Single edits to a minibinder against a flavodoxin-like domain

The binder covers a surface centred on the target's strand from valine through aspartate, cysteine and arginine to proline, flanked by a helix and by a loop bearing histidine and phenylalanine. The target is a flavodoxin-like domain-containing protein from leotiomyceta, possibly a single domain of it, and the binder has 76 residues. All structures and effects on binding described here come from computation, and none has been measured.

Target sequence: MPILIAYATSHGSTREIADRIASRLHANGLAVDCRPVDHVFSVENYSAVILGSAVHGSRWLLDAQKFLDVEAMGLQMKPTWAFSVGMAPTVRGSKWVRDRAVRRESQDIKETISRKVPKVRDHHLFAGKADGLAMSGPMRCLWSCMGGRFGDYRDWNEIDEWADVIAKELKLEGI

Starting binder: MYTYEVELDEEDGRIRIVERDEEGKEGYFYILFPLSEGLTNADLARHAREYIRNRVEQLSRREGDPLPYSISIRPV

The first candidate carries Leu32His, in the binder's third strand. The starting design cannot be placed reliably on the target, so Leu32 has no assignable contacts. The edit is expected to reduce affinity. The placement remains uncertain, leaving no contacts to explain the result.

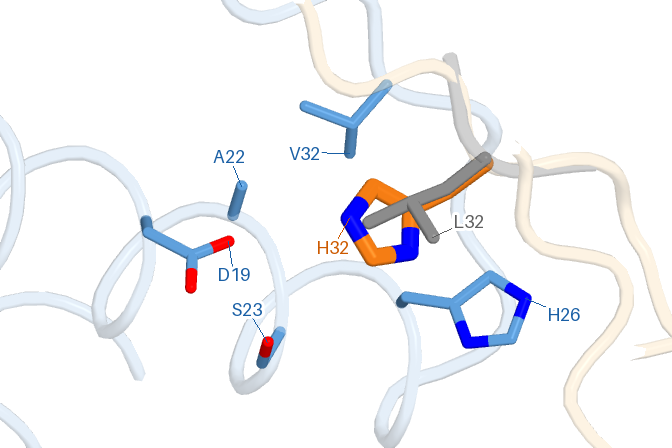
Leu32His is shown near target Ala22, His26 and Val32, with the old side chain gray, the new one orange and target residues blue. Throughout, dashed lines are the polar contacts of just the one model drawn; a bond that most other predictions lack is treated as absent in the text.

Pro34Asp, also made on the starting design, changes a binder loop residue whose partners are likewise unknown. The modelled interaction gets weaker. No dependable binding geometry emerges, and a cost from losing proline's rigidity is only a possibility.

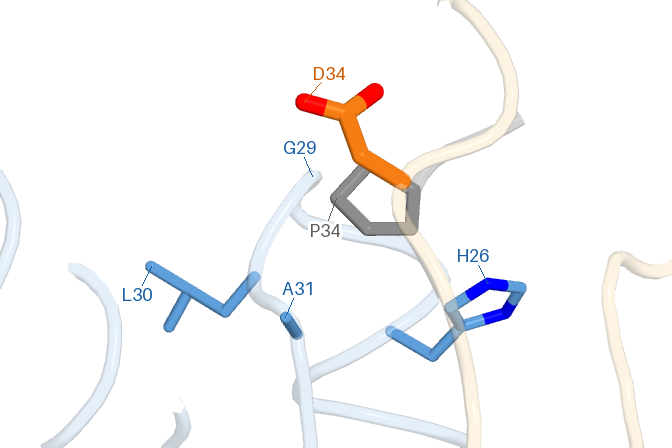
Pro34Asp is shown with target His26, Gly29, Leu30 and Ala31.

Tyr30Thr replaces a third-strand aromatic residue, again without assignable contacts. It is expected to enhance affinity greatly, and the candidate becomes the running best. The binder now has a defined position: Thr30 hydrogen bonds to target Asp19, and its backbone pairs with that of target Cys34. A small, branched residue that favors strands probably lets the two backbones meet where tyrosine is too bulky.

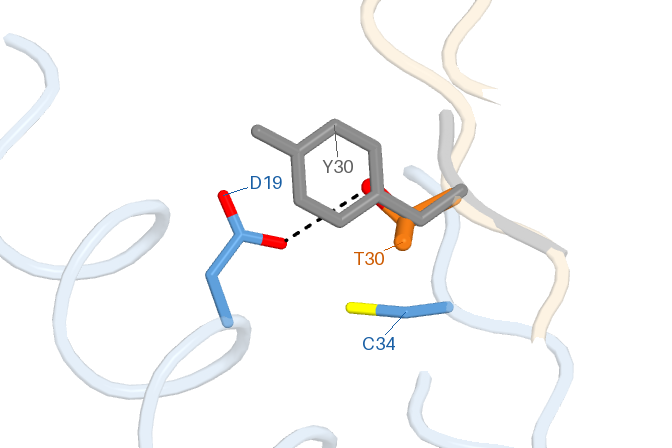
Tyr30Thr is shown with target Asp19 and Cys34.

Asp12Leu alters a binder loop residue whose backbone hydrogen bonds to target His26. Predicted affinity is about level with the running best, and the edit is not kept. Leucine makes the same bond, as suits a contact that needs no particular side chain.

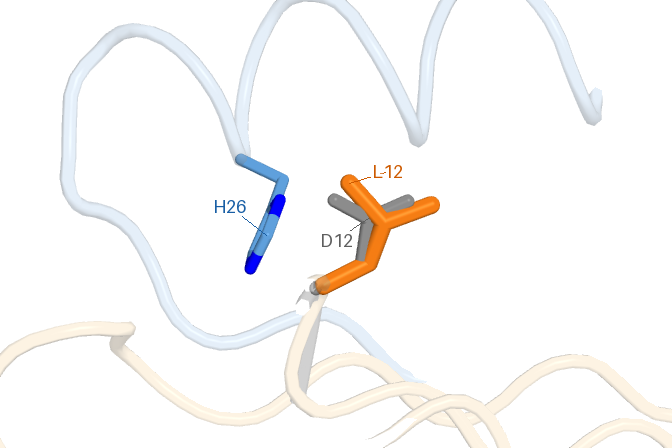
Asp12Leu is shown with target His26.

Tyr28Phe removes the hydroxyl from a third-strand residue that lies against target Arg15 and bonds through its backbone to target Tyr7. The modelled interaction is essentially unchanged, and tyrosine stays. Phenylalanine preserves both contacts, suggesting that the hydroxyl adds little.

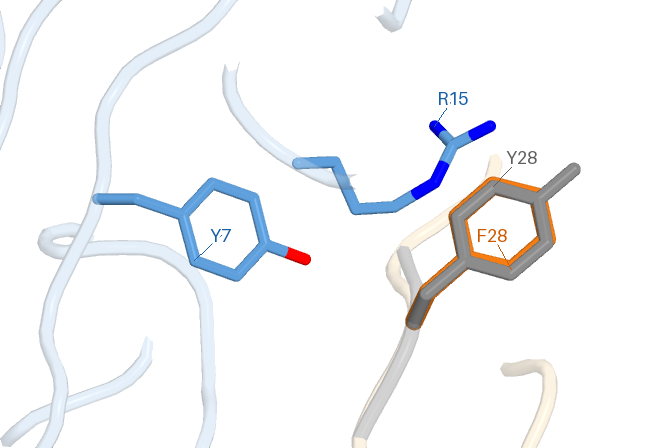
Tyr28Phe is shown with target Tyr7 and Arg15.

Tyr28Asp puts a negative charge in place of the same ring beside target Arg15. This candidate is expected to have reduced affinity. The backbone bond to target Tyr7 survives, but the packing against Arg15 disappears. The arginine seems better served by a broad surface than by a short side chain of opposite charge.

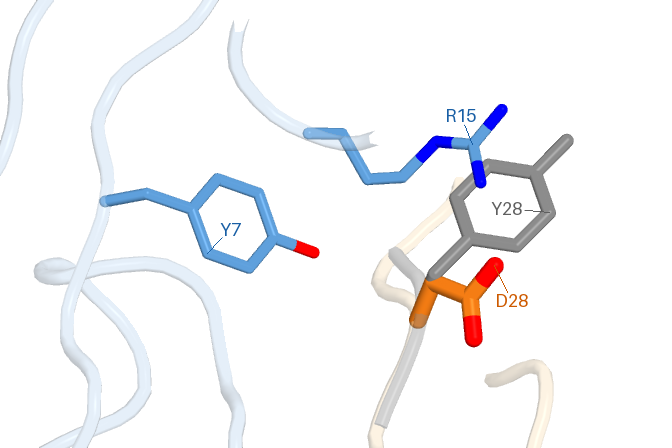
Tyr28Asp is shown with target Tyr7 and Arg15.

In the binder's helix, Tyr51Trp enlarges a residue that both hydrogen bonds to target Arg35 and rests against it. The modelled interaction weakens. Tryptophan retains the packing without the hydrogen bond, which points to a role for the tyrosine hydroxyl.

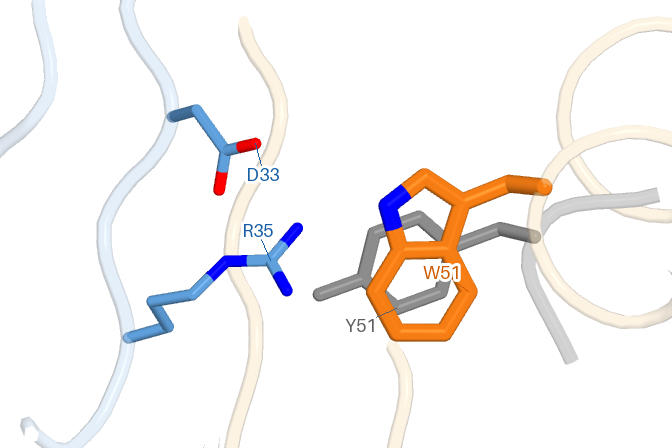
Tyr51Trp is shown with target Asp33 and Arg35.

Tyr28Leu places an aliphatic side chain at the position contacting target Tyr7 and Arg15. Reduced affinity is expected. Leucine still touches Arg15, but the backbone bond to Tyr7 is lost. A flat ring may hold this part of the strand in place better than hydrophobicity alone can.

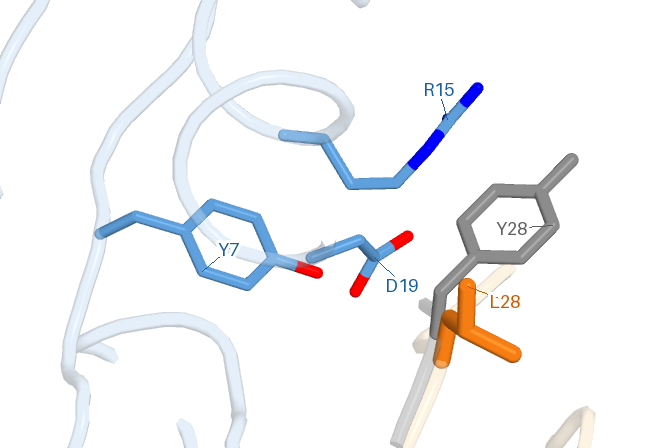
Tyr28Leu is shown with target Tyr7, Arg15 and Asp19.

Gln58Glu adds a charge to a binder helix residue lying against target Phe41. Predicted affinity hardly moves, so glutamine remains. Glutamate has nearly the same shape and makes the same contact, which apparently does not depend on the amide.

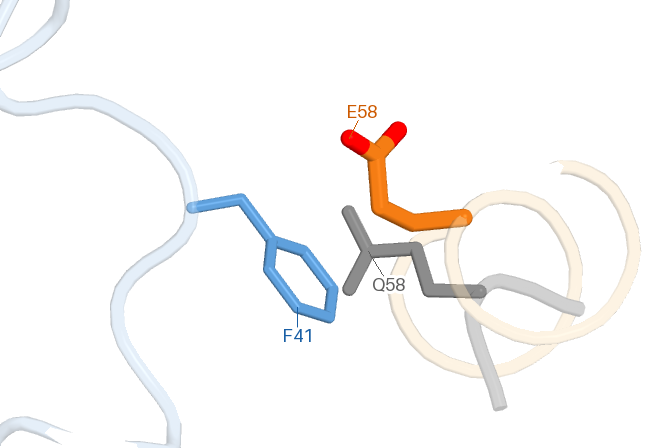
Gln58Glu is shown with target Phe41.

Asn41Leu changes a binder helix residue with no persistent target contact. The modelled interaction stays much the same, and the edit is dropped. Leucine also fails to engage the target, consistent with a position outside the interface.

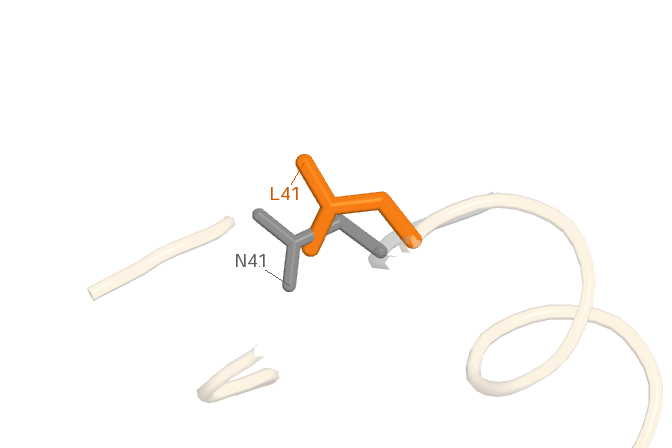
Asn41Leu is shown with no target residue close enough to draw.

Gly27Tyr adds a side chain where the binder's third strand only grazes target His39. The modelled interaction gets stronger, and the edit joins Tyr30Thr in the running best. Tyr27 lies against target Pro36 and His39, probably covering surface that glycine leaves bare. It may also steady the strand.

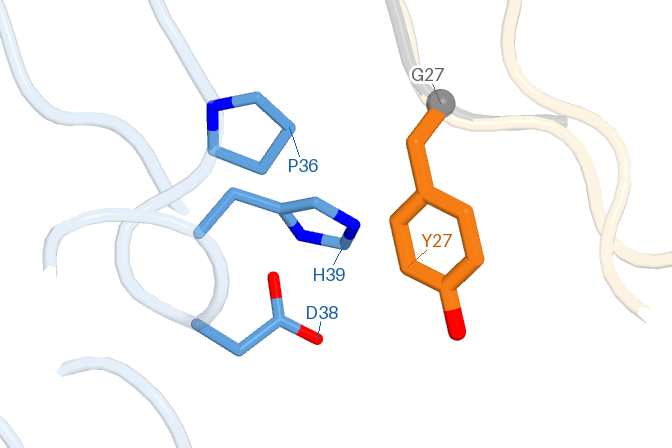
Gly27Tyr is shown with target Pro36, Asp38 and His39.

Tyr51Trp recurs on this new background, where Tyr51 still bonds to and packs against target Arg35. This time predicted affinity is about unchanged, and tyrosine is retained. Tryptophan makes only marginal contact with Arg35, so the contacts do not explain why it is tolerated here.

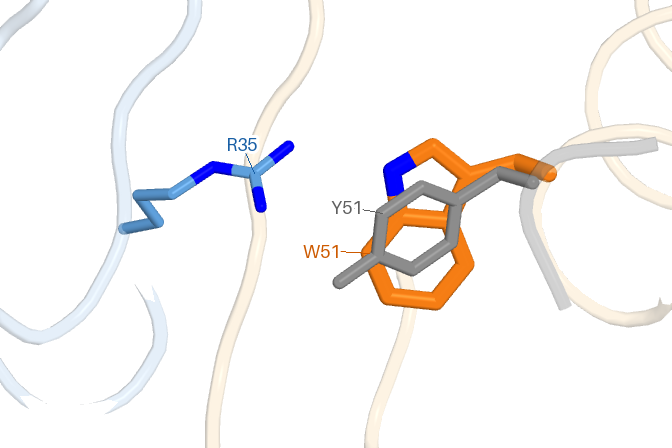
Tyr51Trp is shown with target Arg35.

Phe29Tyr adds a hydroxyl to a third-strand ring touching target Arg35, Pro36 and His39. It is expected to enhance affinity and is carried forward. Tyr29 loses the Pro36 contact but keeps the other two and hydrogen bonds to His39, a plausible source of the gain.

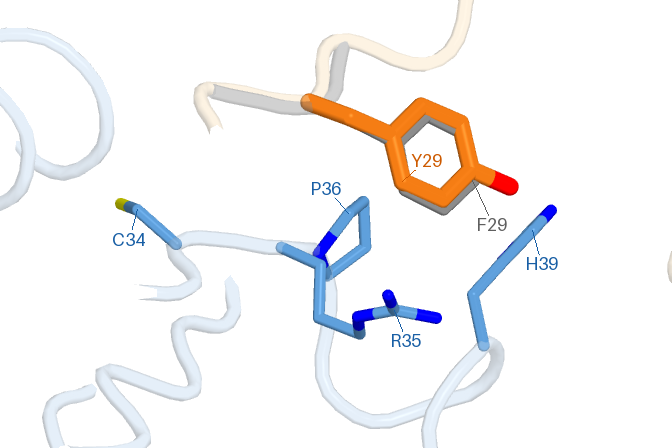
Phe29Tyr is shown with target Cys34, Arg35, Pro36 and His39.

Arg55Leu replaces a binder helix residue that hydrogen bonds to target His39 and leans on it. The modelled interaction gets much stronger, giving a new running best. Leu55 only brushes target Arg35, His39 and Phe41, but binder Tyr29 regains target Pro36, and binder Tyr51 gains packing and a hydrogen bond with target Asp33. Removing a long, positive side chain near target Arg35 may relieve repulsion or crowding and let these neighbours settle.

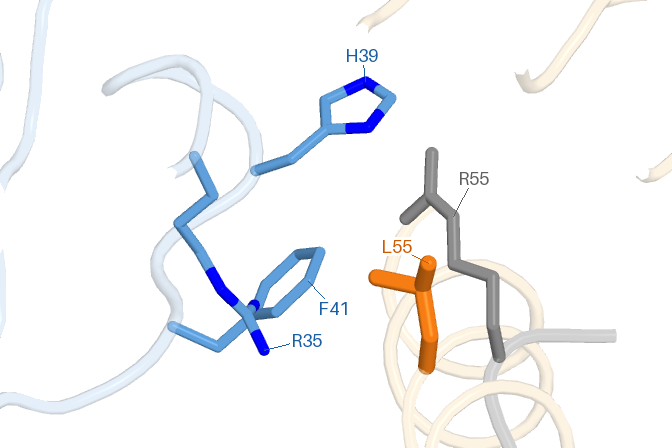
Arg55Leu is shown with target Arg35, His39 and Phe41.

Tyr29Gln removes the ring that now contacts target Arg35, Pro36 and His39, along with its bond to His39. Little change in affinity is expected, and tyrosine stays. Glutamine touches only Arg35, while binder Glu19 and Leu55 now pack against target His39. These contacts may compensate, so the Tyr29 hydrogen bond appears dispensable in this background.

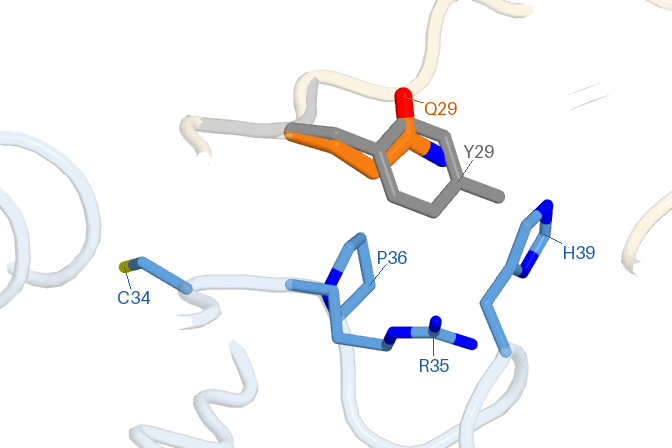
Tyr29Gln is shown with target Cys34, Arg35, Pro36 and His39.

Tyr28Trp enlarges the residue contacting target Tyr7 and Arg15. The modelled interaction holds steady, and the edit is not adopted. Tryptophan keeps both the backbone bond and the packing, supporting a general preference for an aromatic ring here.

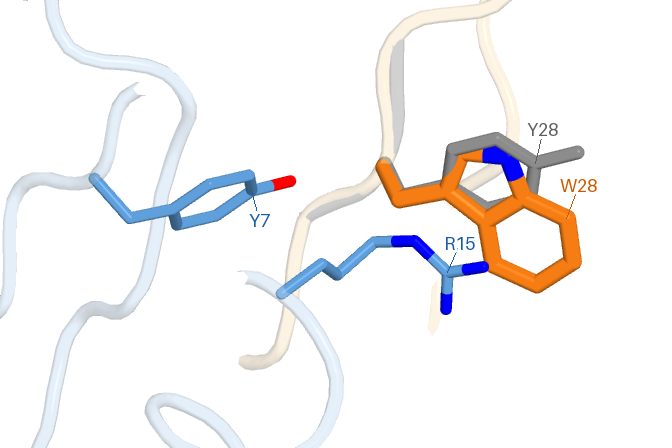
Tyr28Trp is shown with target Tyr7 and Arg15.

Leu35Tyr changes a binder loop residue resting on target His26. Predicted affinity is similar, and leucine remains. Tyrosine touches the same histidine and finds no further partner, which may be why its extra size brings nothing.

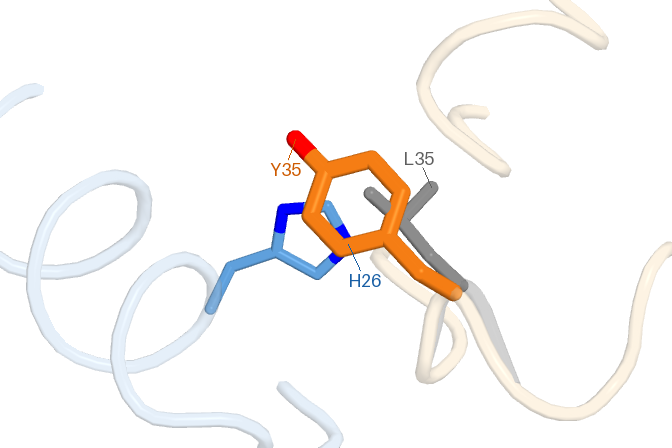
Leu35Tyr is shown with target His26.

The best design overall is Gly27Tyr + Phe29Tyr + Tyr30Thr + Arg55Leu. Its modelled interaction is far stronger than that of the start, and its interface is predicted with confidence.

Final binder: MYTYEVELDEEDGRIRIVERDEEGKEYYYTILFPLSEGLTNADLARHAREYIRNLVEQLSRREGDPLPYSISIRPV

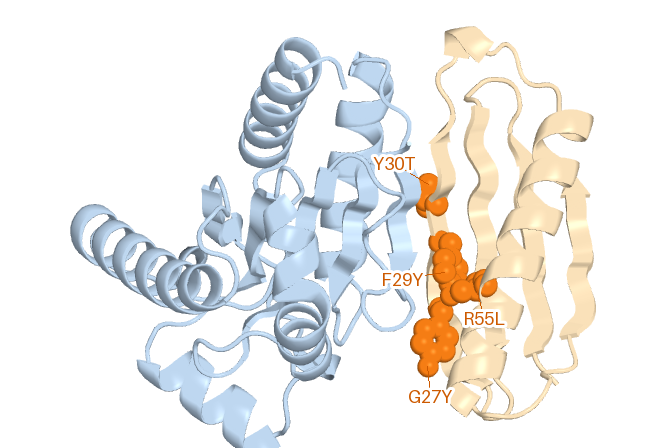
The final complex is shown with the target pale blue, the binder pale orange and the side chains that differ from the start as orange spheres.

The predictions favor a binder that pairs its third strand with the target's strand, through backbone bonds from binder Thr30 to target Cys34 and from binder Leu32 to target Val32. Binder position 30 suits a small polar side chain that reaches target Asp19, while Leu32 supplies hydrophobic packing against target Ala22, His26 and Val32. Aromatic rings are favored at binder position 27, against target Pro36 and His39, and at 28, against target Arg15. At binder position 29, tyrosine improves on phenylalanine, although glutamine does about as well once Leu55 is present.

On the binder's helix, the predictions favor leucine over arginine at 55 and support Tyr51 as a hydrogen-bonding partner for target Asp33 and Arg35, while binder Gln58, Leu59 and Arg62 cover target Phe41. They argue against bulky tyrosine at binder position 30, glycine at 27, and aspartate or leucine at 28, and tryptophan at 51 is at best neutral. Histidine at 32 and aspartate at 34 are also disfavored, though both are assessed only in a binder with no reliable placement.